User: The target is the bacterial sporulation protein YabP: MPVDNRTPKWQHQLHLVEREELSIEGVVSLGSYDETEIIMETEQGMLVVRGEQLNIKQLNLEQGSLVVEGMVKGISYDDAVHQKKGLLDRFLK

The starting nanobody, numbered sequentially rather than by an antibody scheme: EVQLVESGGGVVQPGGSLRLSCVASRIDFDSSIMAWYRQTPGNQRDWLATIDTSGGAAYADSVKGRFTVSRDNAKNTVYLQMNSLRPEDTALYYCRDLPHDYWGQGTLVTVSS

The two are predicted to dock like this:
């Protein structure tokens, strides 16, 4: 059995207060950012935050932390594209 | 009054390089999260890169591997090194101080074949 010897730098956590401030731990990088949508890579996959007037309040990529302010409308993980690509590759072989 | 001044734009051929500078005044630059954006006529400003207070950088997929953001806190300056430029990189380039929403006036980059 494979042994997972990777130790993540930070555990992935979300804290959302009043839908106005979202604190995120375990952030690896940002992939996209505008006032309505922020897409990031986390230790637990690609995270999409949707809202209005989203703004980065704090960012520290060394510690893997991000604080977003604005009106949060949705929080989702986008694993479906990654999983579908992998399954499709296996099916087509 | 806060002032961000971009410079270093110009005309280059495809495949060329440019280095943009943004000098900040009257802000606490060491505590600032700085970002670069670009804008073409009739469109919204597009985020390109962010550099946090510790020098950690993140990039939009469209420029990752070609553009590098860096900062020199002693000079209150953030840089954007742009390599392997393409005609679609033609735009007005802005720096921005996050989260304070301060913007520069922009510097024009034209990549023409």
């Amino acid at each position: 059995m494979p042994v997972d010897n990777r130790t993540p730098k930070w555990q992935h956590q979300l804290h959302l207060v009043e839908r106005e401030e979202l604190s995120i731990e375990g952030v690896v990088s940002l992939g996209s950012y505008d006032e309505t949508e922020i897409i990031m890579e986390t230790e637990q996959g690609m995270l999409v935050v949707r809202g209005e007037q989203l703004n980065i309040k704090q960012l520290n990529l060394e510690q893997g932390s991000l604080v977003v302010e604005g009106m949060v409308k949705g929080i989702s993980y986008d694993d479906a594209v990654h999983q579908k690509k992998g399954l499709l590759d296996r099916f087509l072989k | 009054e806060v002032q961000l001044v971009e410079s270093g734009g110009g005309v280059v051929q495809p495949g060329g390089s440019l280095r943009l500078s943004c000098v900040a005044s009257r802000i606490d630059f060491d505590s600032s999260i700085m970002a670069w954006y670009r804008q073409t006529p009739g469109n919204q400003r597009d985020w390109l890169a962010t550099i946090d207070t510790s020098g950690g950088a993140a990039y939009a997929d469209s420029v990752k591997g070609r553009f590098t953001v860096s900062r020199d806190n002693a000079k209150n300056t953030v840089y954007l090194q742009m390599n392997s430029l393409r005609p679609e990189d033609t735009a007005l380039y802005y720096c921005r101080d996050l989260p304070h929403d301060y913007w520069g006036q922009g510097t024009l980059v034209t990549v023409s074949s």

All structures and effects on binding here are computed, so they are plausible estimates rather than measurements.

The first candidate is A57->T, in the binder's CDR2. What happens?

Reply: Predicted affinity falls. A57 only grazes target L61, and with threonine the binder has no reliable pose. The branched side chain may fit this spot poorly, though such a faint contact explains little.

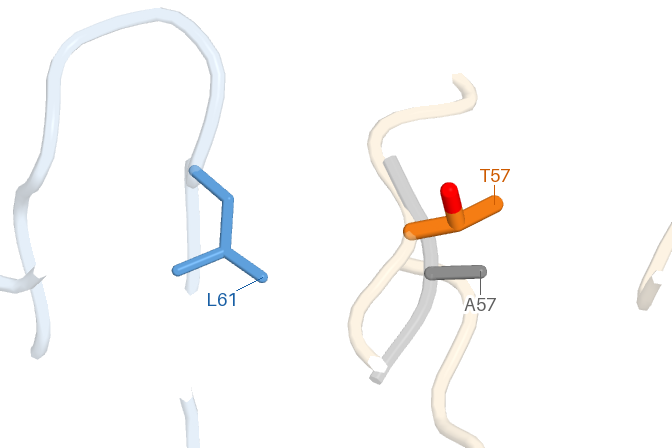
A57->T near target L61, with the old side chain gray, the new one orange and target residues blue. Only one of the repeated predictions is pictured each time, with dashes for its possible hydrogen bonds; the discussion ignores those that don't recur across predictions.

User: What about A58->G next door?

Reply: This is predicted to weaken binding. The binder's A58 rests against target L30, while the glycine candidate cannot be placed with confidence. Losing the methyl group probably costs hydrophobic contact and loosens the backbone.

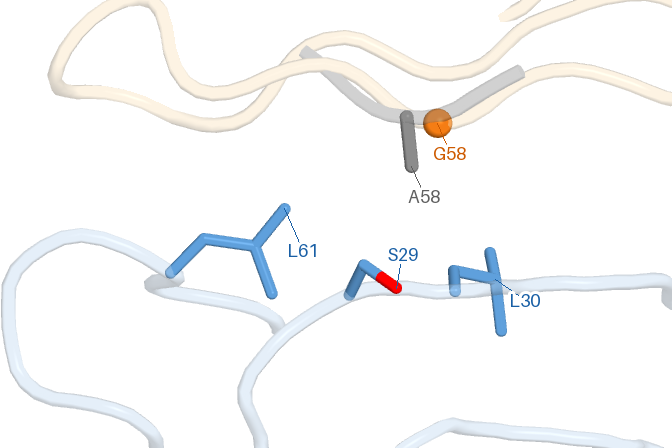
A58->G with target S29, L30 and L61.

User: And G56->V, also in CDR2?

Reply: The calculation disfavors it. G56 brushes target L61, and valine leaves the binding mode uncertain. Glycine can adopt backbone angles that valine resists, which may matter in this loop.

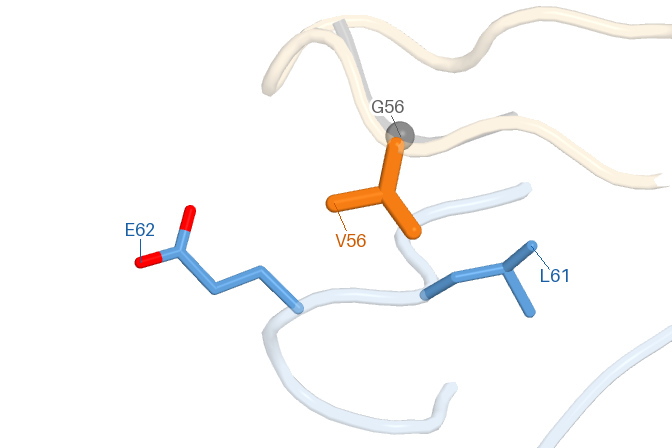
G56->V beside target L61 and E62.

User: How does D52->F in that loop fare?

Reply: Predicted affinity is much lower. The binder's D52 lies against target L59 and N60 and hydrogen-bonds to the backbone of L61. Phenylalanine gives no dependable pose, plausibly because its ring cannot supply that bond.

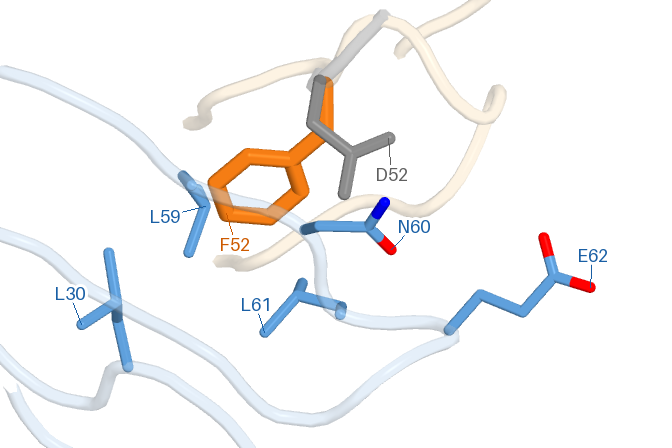
D52->F, laid onto the earlier design's pose, with target L30, L59, N60, L61 and E62.

User: What does G56->A do?

Reply: It is predicted to be harmful. Glycine's light touch on target L61 gives way to an uncertain pose. Since alanine and valine both lose ground, the loop may need glycine's flexibility or its lack of a side chain.

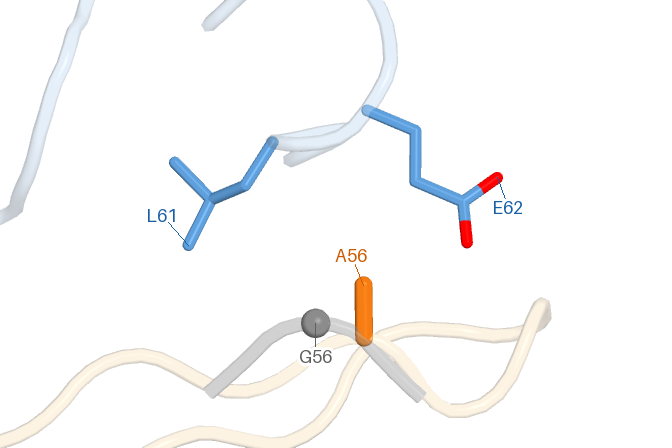
G56->A beside target L61 and E62.

User: What about L98->S, in CDR3?

Reply: Predicted affinity rises sharply, and this candidate becomes the current lead. Leucine only packs against target Y33. Serine keeps that contact, adds a hydrogen bond to Y33, and bonds through its own backbone to target N55.

Elsewhere, the binder's Y37 gains a hydrogen bond to the Y33 backbone, its R96 bonds to Y33, and its T50 settles against target L30. A small polar residue seems to let the surrounding surface seat more closely.

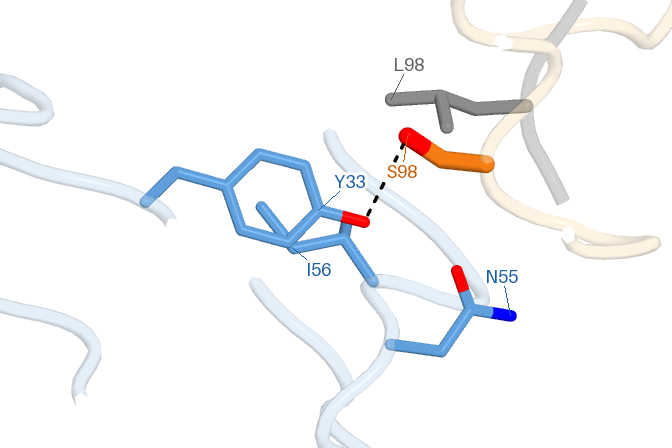
L98->S with target Y33, N55 and I56.

User: With S98 carried forward, what does R96->D in CDR3 do?

Reply: It is predicted to weaken binding greatly. The binder's R96 hydrogen-bonds to target Y33 and N55 and lies against Y33, whereas aspartate makes no lasting contact. Binder Y37 and S98 also lose contacts with Y33, and T50 leaves target L30. Arginine's reach and hydrogen-bond donors probably support this whole network.

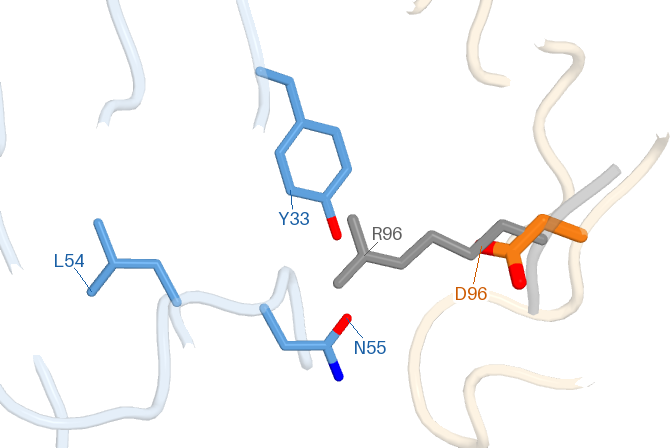
R96->D with target Y33, L54 and N55.

User: And S98->M?

Reply: The calculation strongly disfavors it. Methionine packs against target Y33 and I56 and keeps the backbone bond to N55, but lacks serine's hydrogen bond to Y33. Binder Y37, W47 and T50 lose contacts with target Y33, G31 and L30, respectively. The added bulk may hold the binder away from that strand.

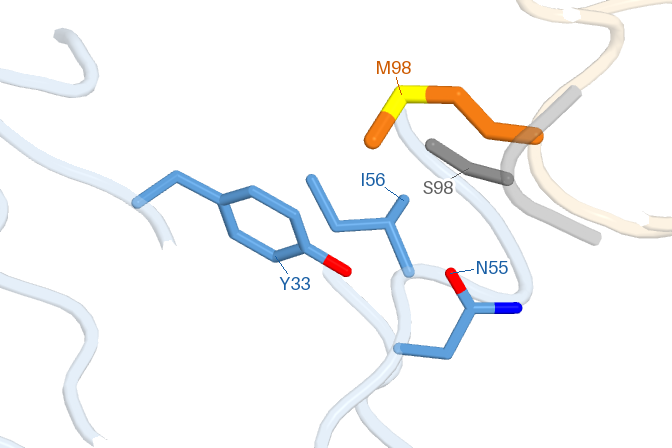
S98->M with target Y33, N55 and I56.

User: How does D52->N compare with the current lead?

Reply: Predicted affinity drops steeply. In the current lead, D52 touches target L59 and bonds to the L61 backbone, but asparagine yields no trustworthy pose. The two are similar in size, which suggests that the charged carboxylate, a strong acceptor for a backbone NH, is what matters.

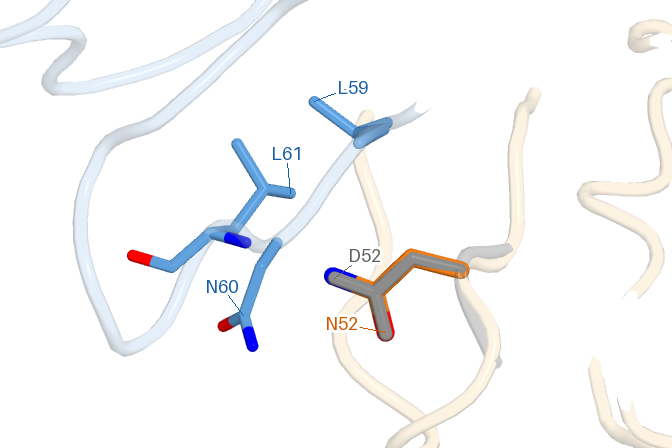
D52->N, laid onto the earlier design's pose, with target L59, N60 and L61.

User: What happens with A58->Y?

Reply: It is predicted to be very harmful. Alanine fits against target L30, while tyrosine leaves the complex without a settled arrangement. With glycine also disfavored, the position appears to suit a little hydrophobic bulk but not a ring.

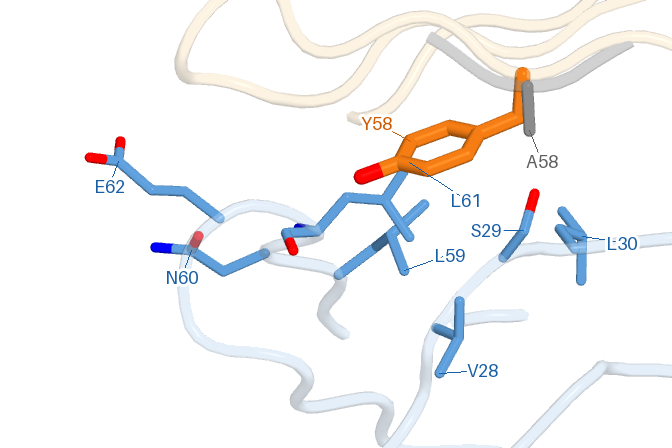
A58->Y, laid onto the earlier design's pose, with target V28, S29, L30, L59, N60, L61 and E62.

User: And D52->S?

Reply: Predicted affinity is far lower. Aspartate's contacts with target L59 and L61 give way to an unreliable pose. Serine can hydrogen-bond, but it is shorter and neutral, so it probably cannot hold the L61 backbone in the same way.

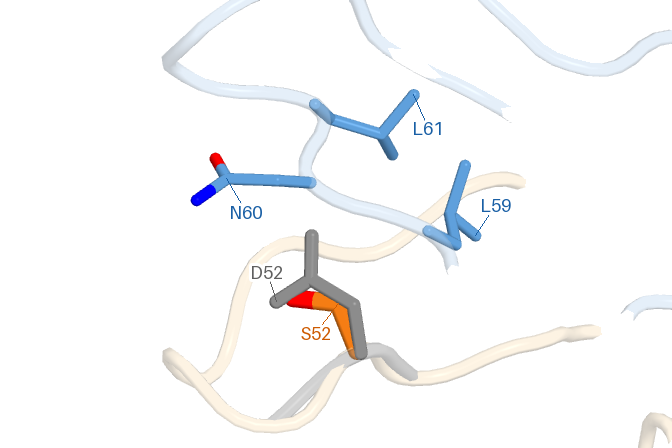
D52->S, laid onto the earlier design's pose, with target L59, N60 and L61.

User: What about R96->W?

Reply: This is heavily disfavored by the calculation, and no convincing pose emerges. Tryptophan could in principle stack on target Y33, but its rigid ring is unlikely to reproduce arginine's hydrogen bonds to both Y33 and N55.

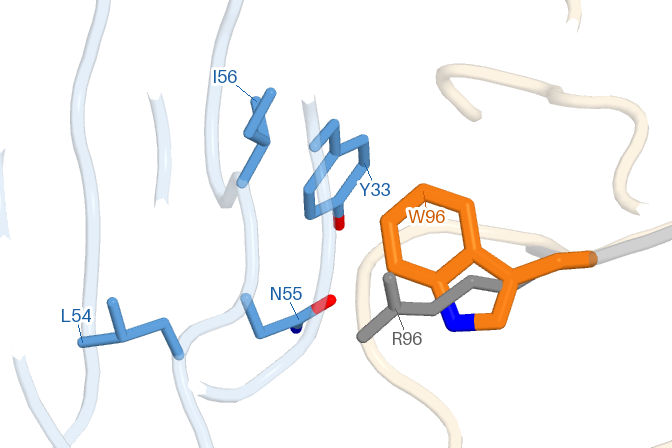
R96->W, laid onto the earlier design's pose, with target Y33, L54, N55 and I56.

User: How does D101->S in CDR3 fare?

Reply: It is predicted to strengthen binding, and joins S98 in the current lead. The binder's D101 has no stable contact with the target, whereas serine hydrogen-bonds to target N55. A small hydroxyl suits asparagine's amide, and the added bond plausibly explains the gain.

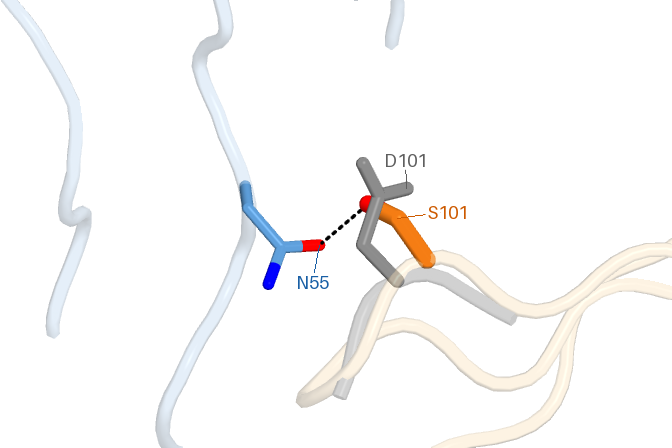
D101->S beside target N55.

User: From there, what does S101->K do?

Reply: Predicted affinity falls a long way. Lysine forms a salt bridge with target E69, but only packs against N55 where serine hydrogen-bonds. Binder Y37 loses its bond to the target's Y33 backbone, and R96 and S98 stop packing on Y33. The new charge pair apparently cannot make up for disturbing that cluster.

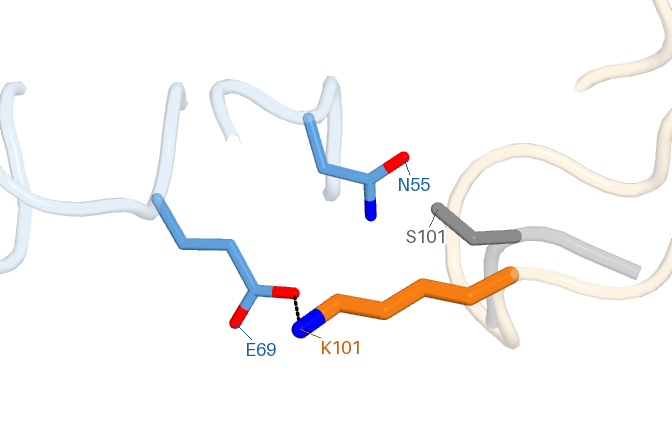
S101->K with target N55 and E69.

User: What about D52->S again, now with S101 present?

Reply: Once more, it is predicted to weaken binding severely. D52 still touches target L59 and bonds to the L61 backbone in the current lead, and serine again leaves the placement uncertain. The extra CDR3 bond does not seem to compensate.

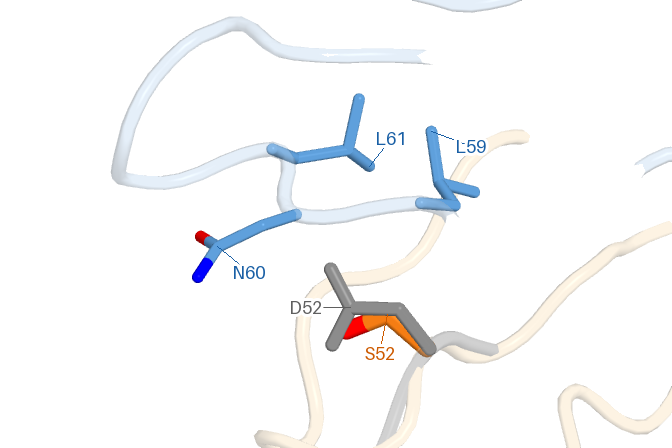
D52->S, laid onto the earlier design's pose, with target L59, N60 and L61.

User: And S98->L, restoring the starting residue?

Reply: Predicted affinity is much lower. Serine bonds to target Y33 and, through its backbone, to N55, while the leucine candidate has no well-defined pose. As with methionine, a larger nonpolar side chain appears ill suited here, even with S101 in place.

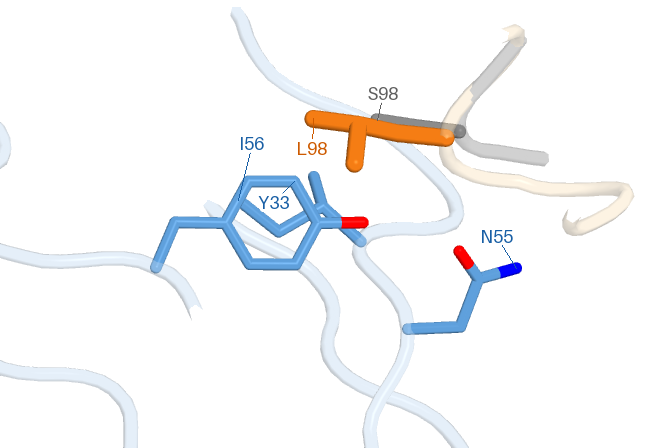
S98->L, laid onto the earlier design's pose, with target Y33, N55 and I56.

User: What does D52->L do?

Reply: The calculation disfavors it by a wide margin, and the pose becomes unreliable. Leucine might seem a match for target L59, but its side chain cannot replace aspartate's hydrogen bond to the L61 backbone. Polar bonding seems to count for more here than hydrophobic packing.

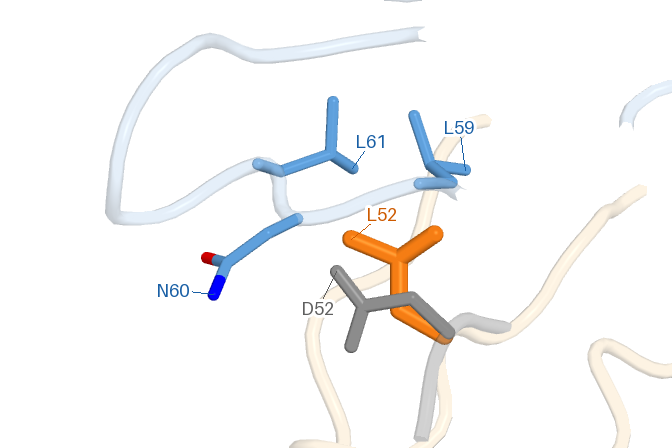
D52->L, laid onto the earlier design's pose, with target L59, N60 and L61.

User: How about P99->Q, in CDR3?

Reply: It is predicted to be highly harmful. The binder's P99 bonds to target N55 through its backbone, and glutamine gives no clear binding mode. Glutamine has the same backbone carbonyl, so the contact alone doesn't explain this; proline's rigidity may keep the loop in shape.

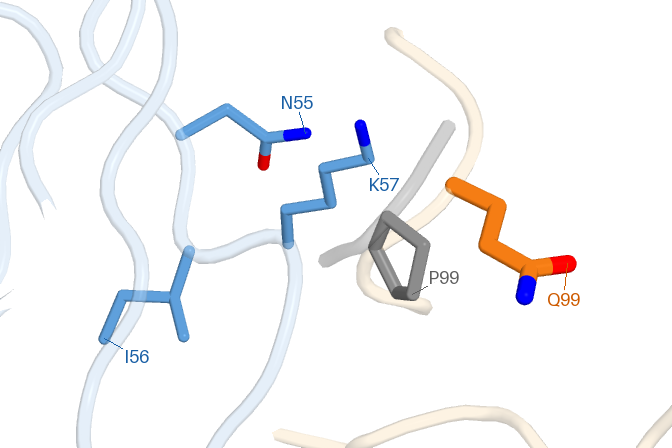
P99->Q, laid onto the earlier design's pose, with target N55, I56 and K57.

User: And S98->D?

Reply: Predicted affinity falls markedly. Aspartate still hydrogen-bonds to target Y33, but loses serine's packing there and the backbone bond to N55. Binder W47, T50 and R96 also stop packing on target G31, L30 and Y33, respectively. Polarity alone seems insufficient, and serine's small size and neutrality probably matter too.

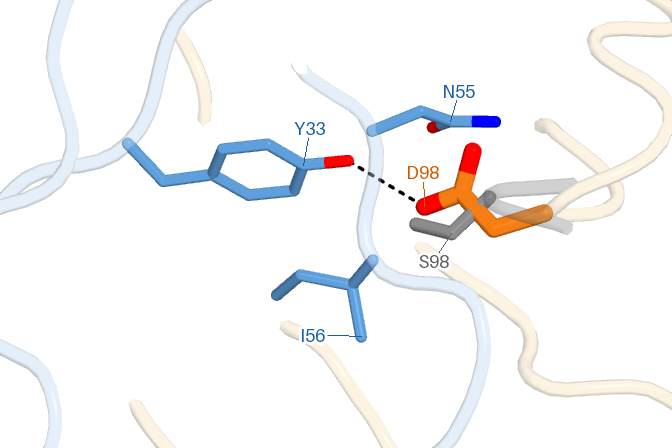
S98->D with target Y33, N55 and I56.

User: Which design is best overall?

Reply: The one with L98->S/D101->S. Its predicted affinity is far higher than the starting nanobody's, and its modelled interface is confident.

Its sequence: EVQLVESGGGVVQPGGSLRLSCVASRIDFDSSIMAWYRQTPGNQRDWLATIDTSGGAAYADSVKGRFTVSRDNAKNTVYLQMNSLRPEDTALYYCRDSPHSYWGQGTLVTVSS

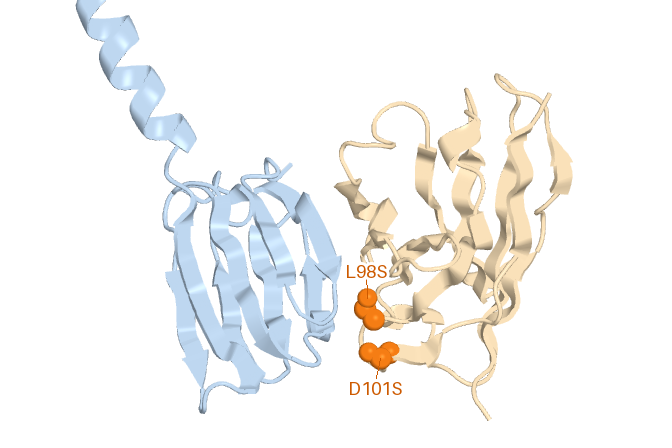
The final complex, with the target pale blue, the binder pale orange and the side chains that differ from the start as orange spheres.

User: What does this target want from a binder?

Reply: The predictions favor a hydrogen-bond network around target Y33 and N55. On the binder, that means a long donor, arginine, at 96, small neutral serines at 98 and 101, and proline at 99, with framework Y37 bonding to the Y33 backbone.

At target L59 and L61, they favor binder D52, whose carboxylate no tested substitute replaces, with glycine at 56 and alanine at 57 nearby. Target L30 is covered by binder W47, T50 and a compact A58, while binder I33 rests on target Q58 and L59. The roles of I33, Y37, W47 and T50 are inferred from contacts alone, since none is mutated.

The predictions argue against bulk or negative charge at binder position 98, a ring or glycine at 58, larger residues at 56 and 57, and replacing D52, R96 or P99. They also disfavor a lysine at 101 that reaches target E69 while the contacts around Y33 are lost.